Side-chain recognition between a minibinder and a DUF721 domain-containing protein

The target is a DUF721 domain-containing protein.

Target sequence: MARGPQPIGRILSDLMARQGYGRVQAAADYAQAWSRAVGPLLEKHSRVGLLRRGILEVIVGNSTLVQELVFQKPTLLKTLAELLPEAQISDLRFRVGAIS

Starting binder sequence: SNKAKKILEEFRKEAEKVGMKESVDLVLKQLEKIVDGDDRDEKIDRLEEIIEKIDKLPGLSPKDKKFVEIVKKYIRKLIKLLQ

Folding the sequences together gives this model.
């Protein structure tokens, strides 16, 4: 049985391919927390994107709603910290984009 | 993009000098999948996460370390292109 050391390319290829599983579960958790934090009116016009280096991306359906969300950012961050303490979210970045 | 394809070709040329052709082919295939994605920010995030995971790999031989450094070098070039 040729079960010697795996070539480094196999190790890296597997590492590069595996990423979706844990991220899918975390994304669902973030979406649920966002829905609870932002409320039903703004939830319909926004969605979470990726969390990176403590910055959670939020996609918003139009620029007017971005202004409202920026105004609410301190409150949203406090609520998200209470709902997702392990995520270590330190900031929100808003971007206009497609919601569905 | 044409620029991403050029970076990947440069990766192949430099990495094949280490003598690990199968490893180059496997890594290149995965990098091509990532750069072919549609979302620029998602591609950047994925590439940066890969660097972080590579940095946590234990027990690399000196030859493997050299290969890994080449891989990280070209991932960083792709990130710079996408920014």
């Amino acid at each position: 049985m040729a079960r010697g050391p795996q070539p480094i390319g196999r190790i890296l290829s597997d590492l590069m391919a595996r990423q979706g599983y844990g991220r899918v579960q975390a994304a669902a958790d973030y979406a649920q927390a966002w829905s609870r934090a932002v409320g039903p009116l703004l939830e319909k016009h926004s969605r979470v994107g990726l969390l990176r280096r403590g910055i959670l991306e939020v996609i918003v359906g139009n620029s007017t709603l971005v202004q409202e969300l920026v105004f609410q950012k301190p409150t949203l961050l406090k609520t998200l910290a209470e709902l997702l303490p392990e995520a270590q979210i330190s900031d929100l970045r808003f971007r206009v984009g497609a919601i569905s | 993009s044409n620029k991403a394809k050029k970076i990947l070709e440069e990766f192949r040329k430099e990495a094949e000098k280490v003598g690990m052709k199968e490893s180059v082919d496997l890594v290149l295939k995965q990098l091509e999948k990532i750069v072919d994605g549609d979302d620029r920010d998602e591609k950047i995030d994925r590439l940066e996460e890969i660097i972080e995971k590579i940095d946590k790999l234990p027990g690399l031989s000196p030859k493997d370390k050299k290969f890994v450094e080449i891989v990280k070098k070209y991932i960083r070039k792709l990130i710079k292109l996408l920014q």

Every structure and outcome here comes from computation rather than measurement.

1. K53L is predicted to stabilize the complex greatly relative to the starting design. In helix 3 of the binder, lysine and leucine both rest against target L15 and Q19, but leucine probably suits the nonpolar L15 better because it brings no charge. Nearby, binder E42 gains a salt bridge to target R23, and binder R46 gains hydrogen bonds to target Q19. The mutation is carried forward.

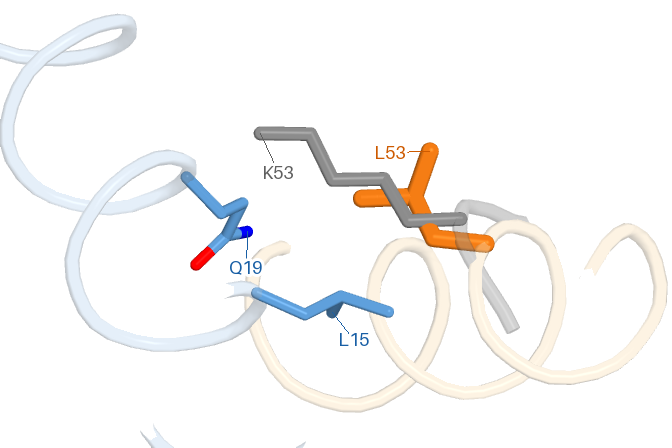
K53L beside target L15 and Q19, with the old side chain gray, the new one orange and target residues blue. These views use one predicted model apiece and draw its polar contacts as dashes; the text goes by what most predictions agree on, which may be fewer bonds.

2. Q30I seems to hurt predicted binding badly and is set aside. Q30, in binder helix 2, hydrogen-bonds to target S13 and lies against S13 and M16. Isoleucine's side chain cannot make that bond, a plausible cause, but the variant cannot be placed reliably on the target, so its contacts are unknown.

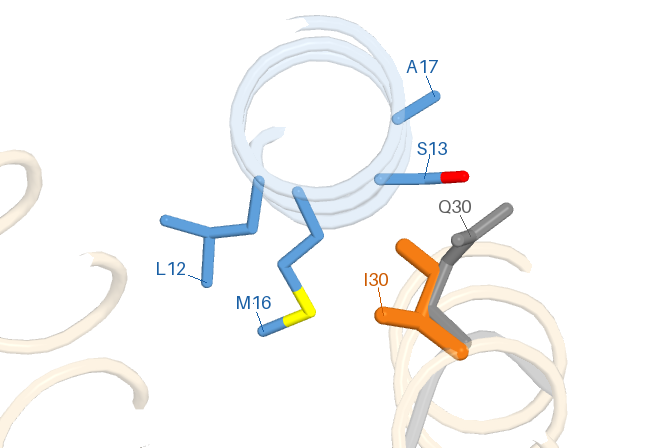
Q30I laid onto the earlier design's pose, with target L12, S13, M16 and A17.

3. Y74F has a predicted affinity similar to that of the best design so far and is not kept. Neither ring makes lasting contact with the target from this site in helix 4, so the hydroxyl appears to matter little.

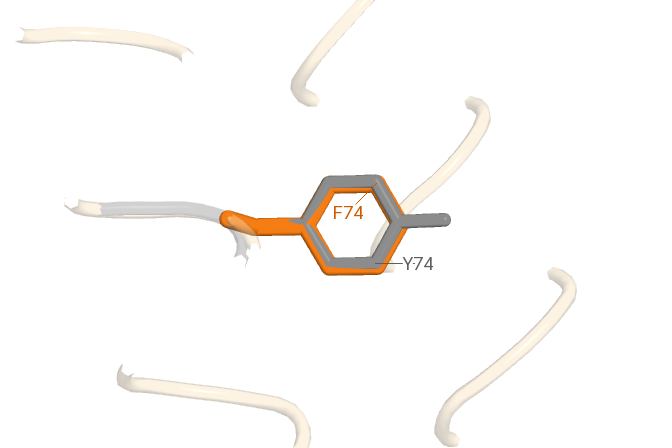
Y74F, with the old binder laid onto the new pose and no target residue near enough to draw.

4. The computed binding outcome for E42R is a large loss. E42, in binder helix 3, forms a salt bridge with target R23 and leans on target L50. Arginine loses the bridge and only grazes that leucine, while binder R46 loses its hydrogen bonds to target Q19. A positive charge near R23 is probably unwelcome here, and glutamate stays.

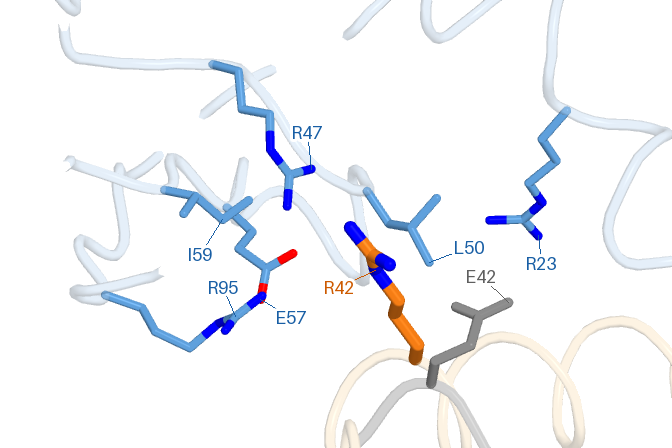
E42R among target residues including R23, L50 and E57.

5. E42Q is predicted to destabilize the complex and is also dropped. Glutamine preserves the contact with target L50 but not the salt bridge to target R23. Because it is close to glutamate in shape, the result points to charge: the acid fares best, the neutral amide worse and the base far worse.

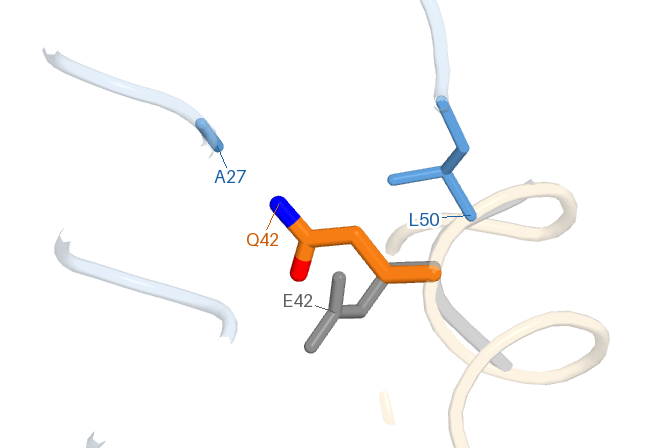
E42Q near target A27 and L50, with the old binder laid onto the new pose.

6. I50L seems to help predicted binding. Both isomers touch target M16 and Q19 from binder helix 3, and the packing around them shifts, with binder L31 leaving target M16 and binder V71 leaving target L12. The contacts do not explain the gain, although leucine is generally more comfortable in a helix. K53L/I50L becomes the best design so far.

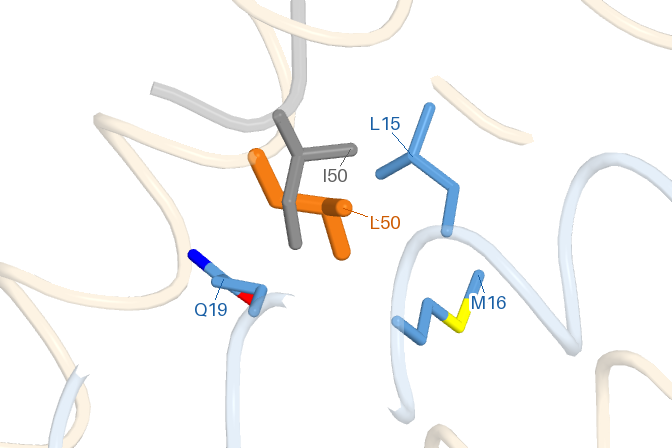
I50L beside target L15, M16 and Q19.

7. S23L has a much lower predicted affinity than the best design so far and is rejected. The small S23, in binder helix 2, hydrogen-bonds to the backbone of target G9, whereas leucine meets target P7 instead. Binder L26 also loses contact with G9, and binder Q30 loses its bond to target S13, suggesting that the added bulk unseats the helix.

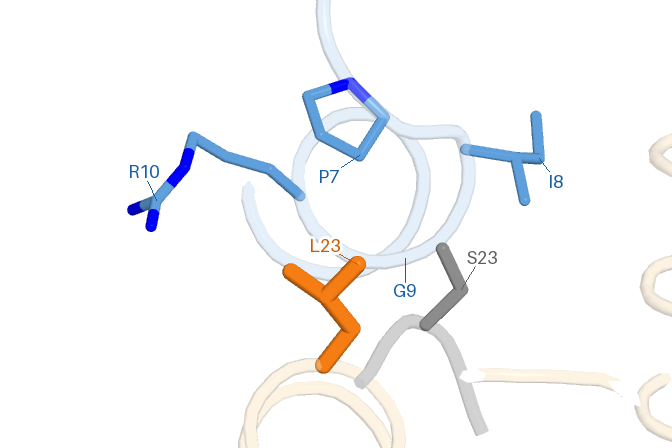
S23L beside target P7, I8, G9 and R10.

8. For Q30T, the modelled binding outcome is a large loss. Threonine still touches target M16 but gives up both the hydrogen bond and the packing with target S13. A polar group alone is apparently insufficient on so short a side chain, and glutamine remains.

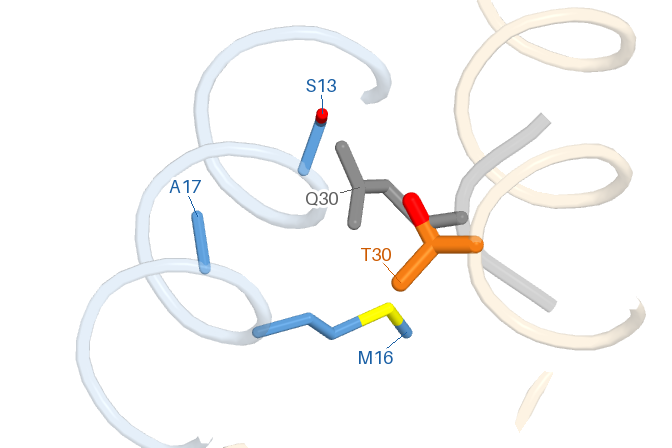
Q30T beside target S13, M16 and A17.

9. L57I is expected to leave the stability of the complex essentially unchanged and is not adopted. Either residue in this binder loop covers target I11 and L15, a nonpolar patch that seems indifferent to where the side chain branches.

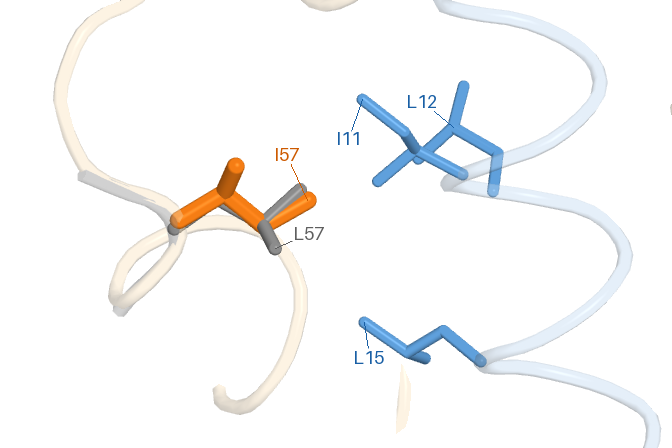
L57I beside target I11, L12 and L15.

10. E49S seems neutral for predicted binding. E49, in binder helix 3, makes a hydrogen bond to target Q19 and a salt bridge to target R23, while serine scarcely reaches either. The glutamate may be dispensable because binder E42 and D45 also pair with R23, and binder R46 also bonds to Q19. The best design so far stands.

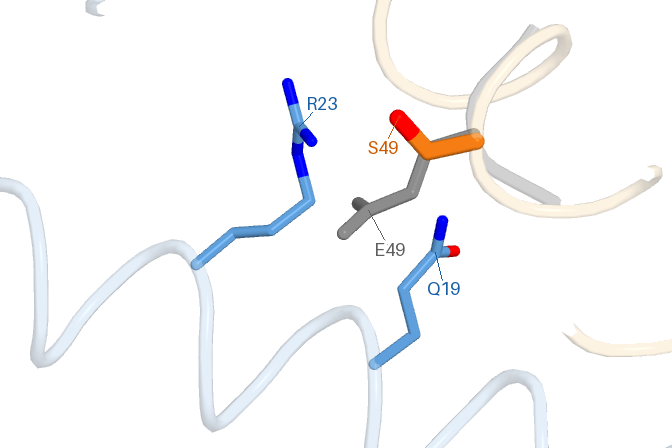
E49S beside target Q19 and R23.

11. V27A has about the same computed affinity as the best design so far and is not retained. Valine in binder helix 2 sits against target L12, whereas alanine only brushes target M16. Binder L31 regains contact with M16, which may offset the lost packing.

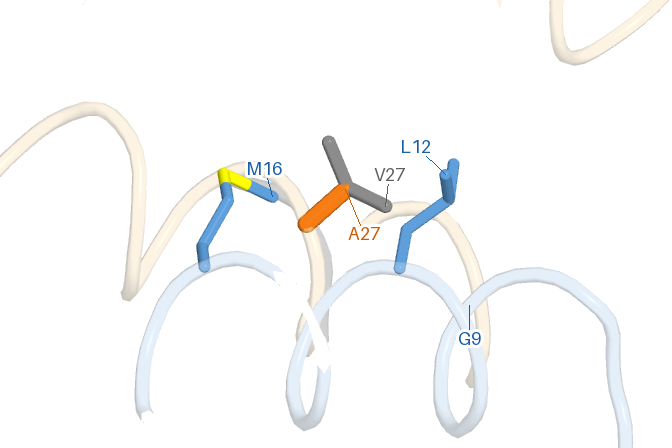
V27A beside target G9, L12 and M16.

12. The predicted binding outcome for E49Q is a wash, so glutamate stays. Glutamine keeps the hydrogen bond to target Q19 and replaces the salt bridge to target R23 with a hydrogen bond. Together with E49S, this suggests that charge matters far less at binder position 49 than at 42, although both face the same arginine.

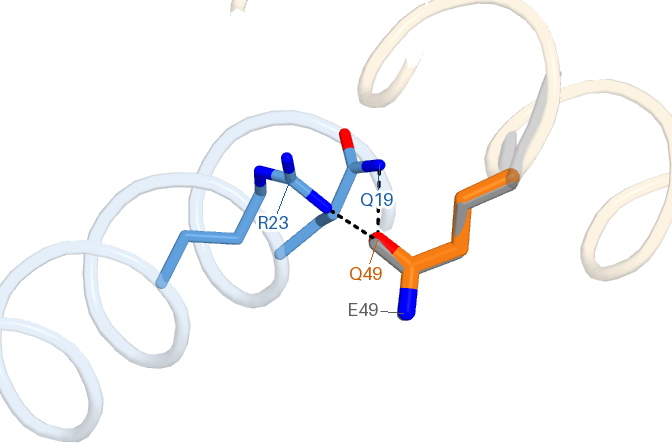
E49Q beside target Q19 and R23.

13. D64Y leaves the modelled complex about as stable as before and is not carried forward. Aspartate in binder helix 4 touches target I8, and tyrosine extends that contact to target P7. The wider footprint brings no evident benefit.

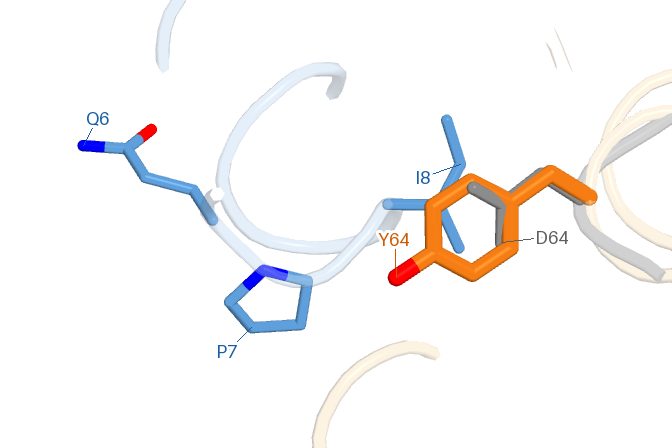
D64Y beside target Q6, P7 and I8.

14. Q30M appears to weaken predicted binding sharply and is discarded. Methionine is long enough to lie against target S13, M16 and A17, but the hydrogen bond to S13 is gone. Taken with isoleucine and threonine, it implies that this site needs both reach and a good hydrogen-bonding group.

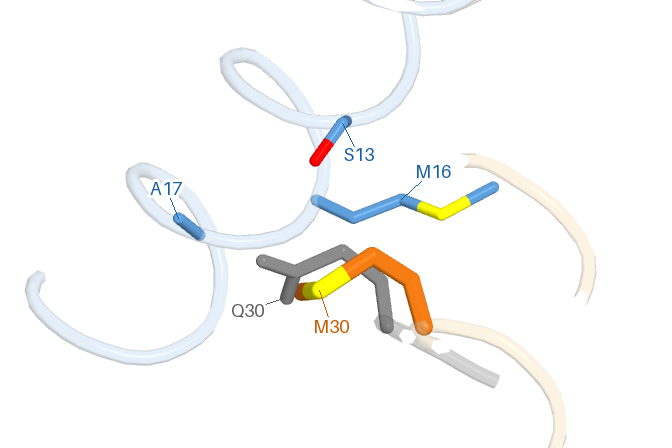
Q30M beside target S13, M16 and A17.

15. L50Q gives the binder a far lower predicted affinity than the best design so far. Glutamine still touches target M16 and now hydrogen-bonds to target Q19. However, binder R46 loses its side-chain bonds to Q19 and the M16 backbone, and binder Q30 loses its bond to target S13. The amide probably suits the nonpolar methionine poorly and may compete with R46, so leucine stays.

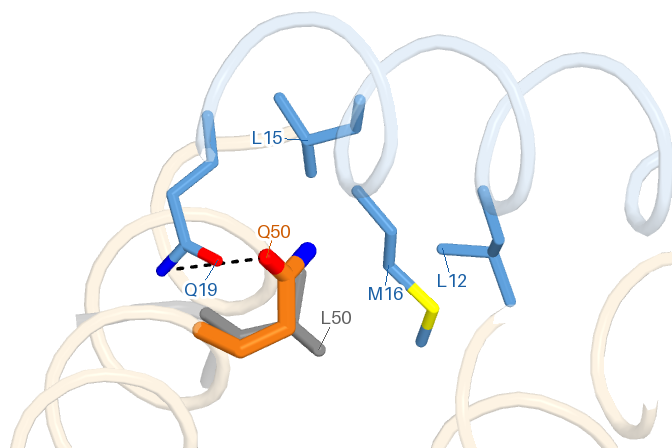
Binder L50Q beside target L12, L15, M16 and Q19.

16. With R46E, the computed binding outcome is a loss, and arginine is retained. Glutamate in binder helix 3 removes a like-charge pairing with target R23 and keeps the bond from its own backbone to target Q19. It lacks arginine's side-chain bonds to Q19 and the backbone of target M16, however, and binder E42 loses its salt bridge. Those interactions seem to outweigh any relief from repulsion.

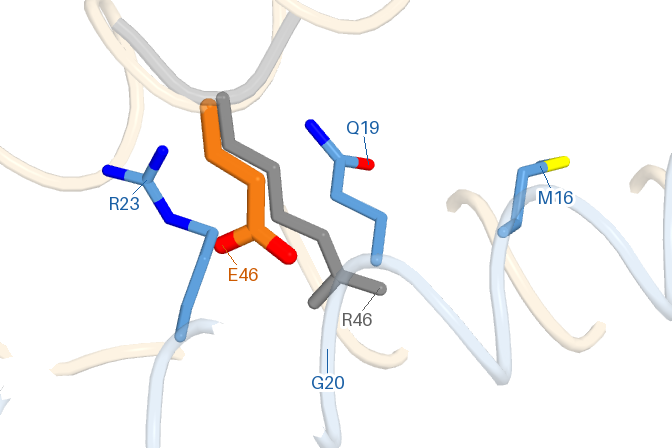
R46E beside target M16, Q19, G20 and R23.

The best design overall is K53L/I50L, which has a confidently modelled interface and is predicted to bind far better than the start.

Final binder sequence: SNKAKKILEEFRKEAEKVGMKESVDLVLKQLEKIVDGDDRDEKIDRLEELIELIDKLPGLSPKDKKFVEIVKKYIRKLIKLLQ

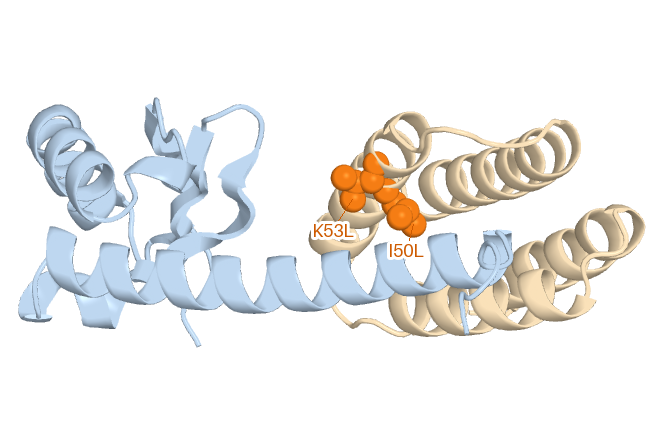
The final complex, with the target pale blue, the binder pale orange and the K53L/I50L side chains as orange spheres.

The predictions favor a binder that covers the nonpolar face of the target helix formed by I8, I11, L12, L15 and M16. Leucine is the best residue tried at binder positions 50 and 53, with untested I54, F67 and V68 extending the packing. They also favor well-placed polar groups on the binder: a small serine at 23 for the backbone of target G9, glutamine at 30 for target S13, arginine at 46 for target M16 and Q19, and a negative charge at 42 for target R23.

The changes to avoid, by these predictions, are bulk at 23, a short or nonpolar residue at 30, a neutral or positive one at 42, an acid at 46, an amide at 50 and lysine at 53. Binder positions 27, 49, 57, 64 and 74 tolerate the mutations tried, with no clear predicted gain.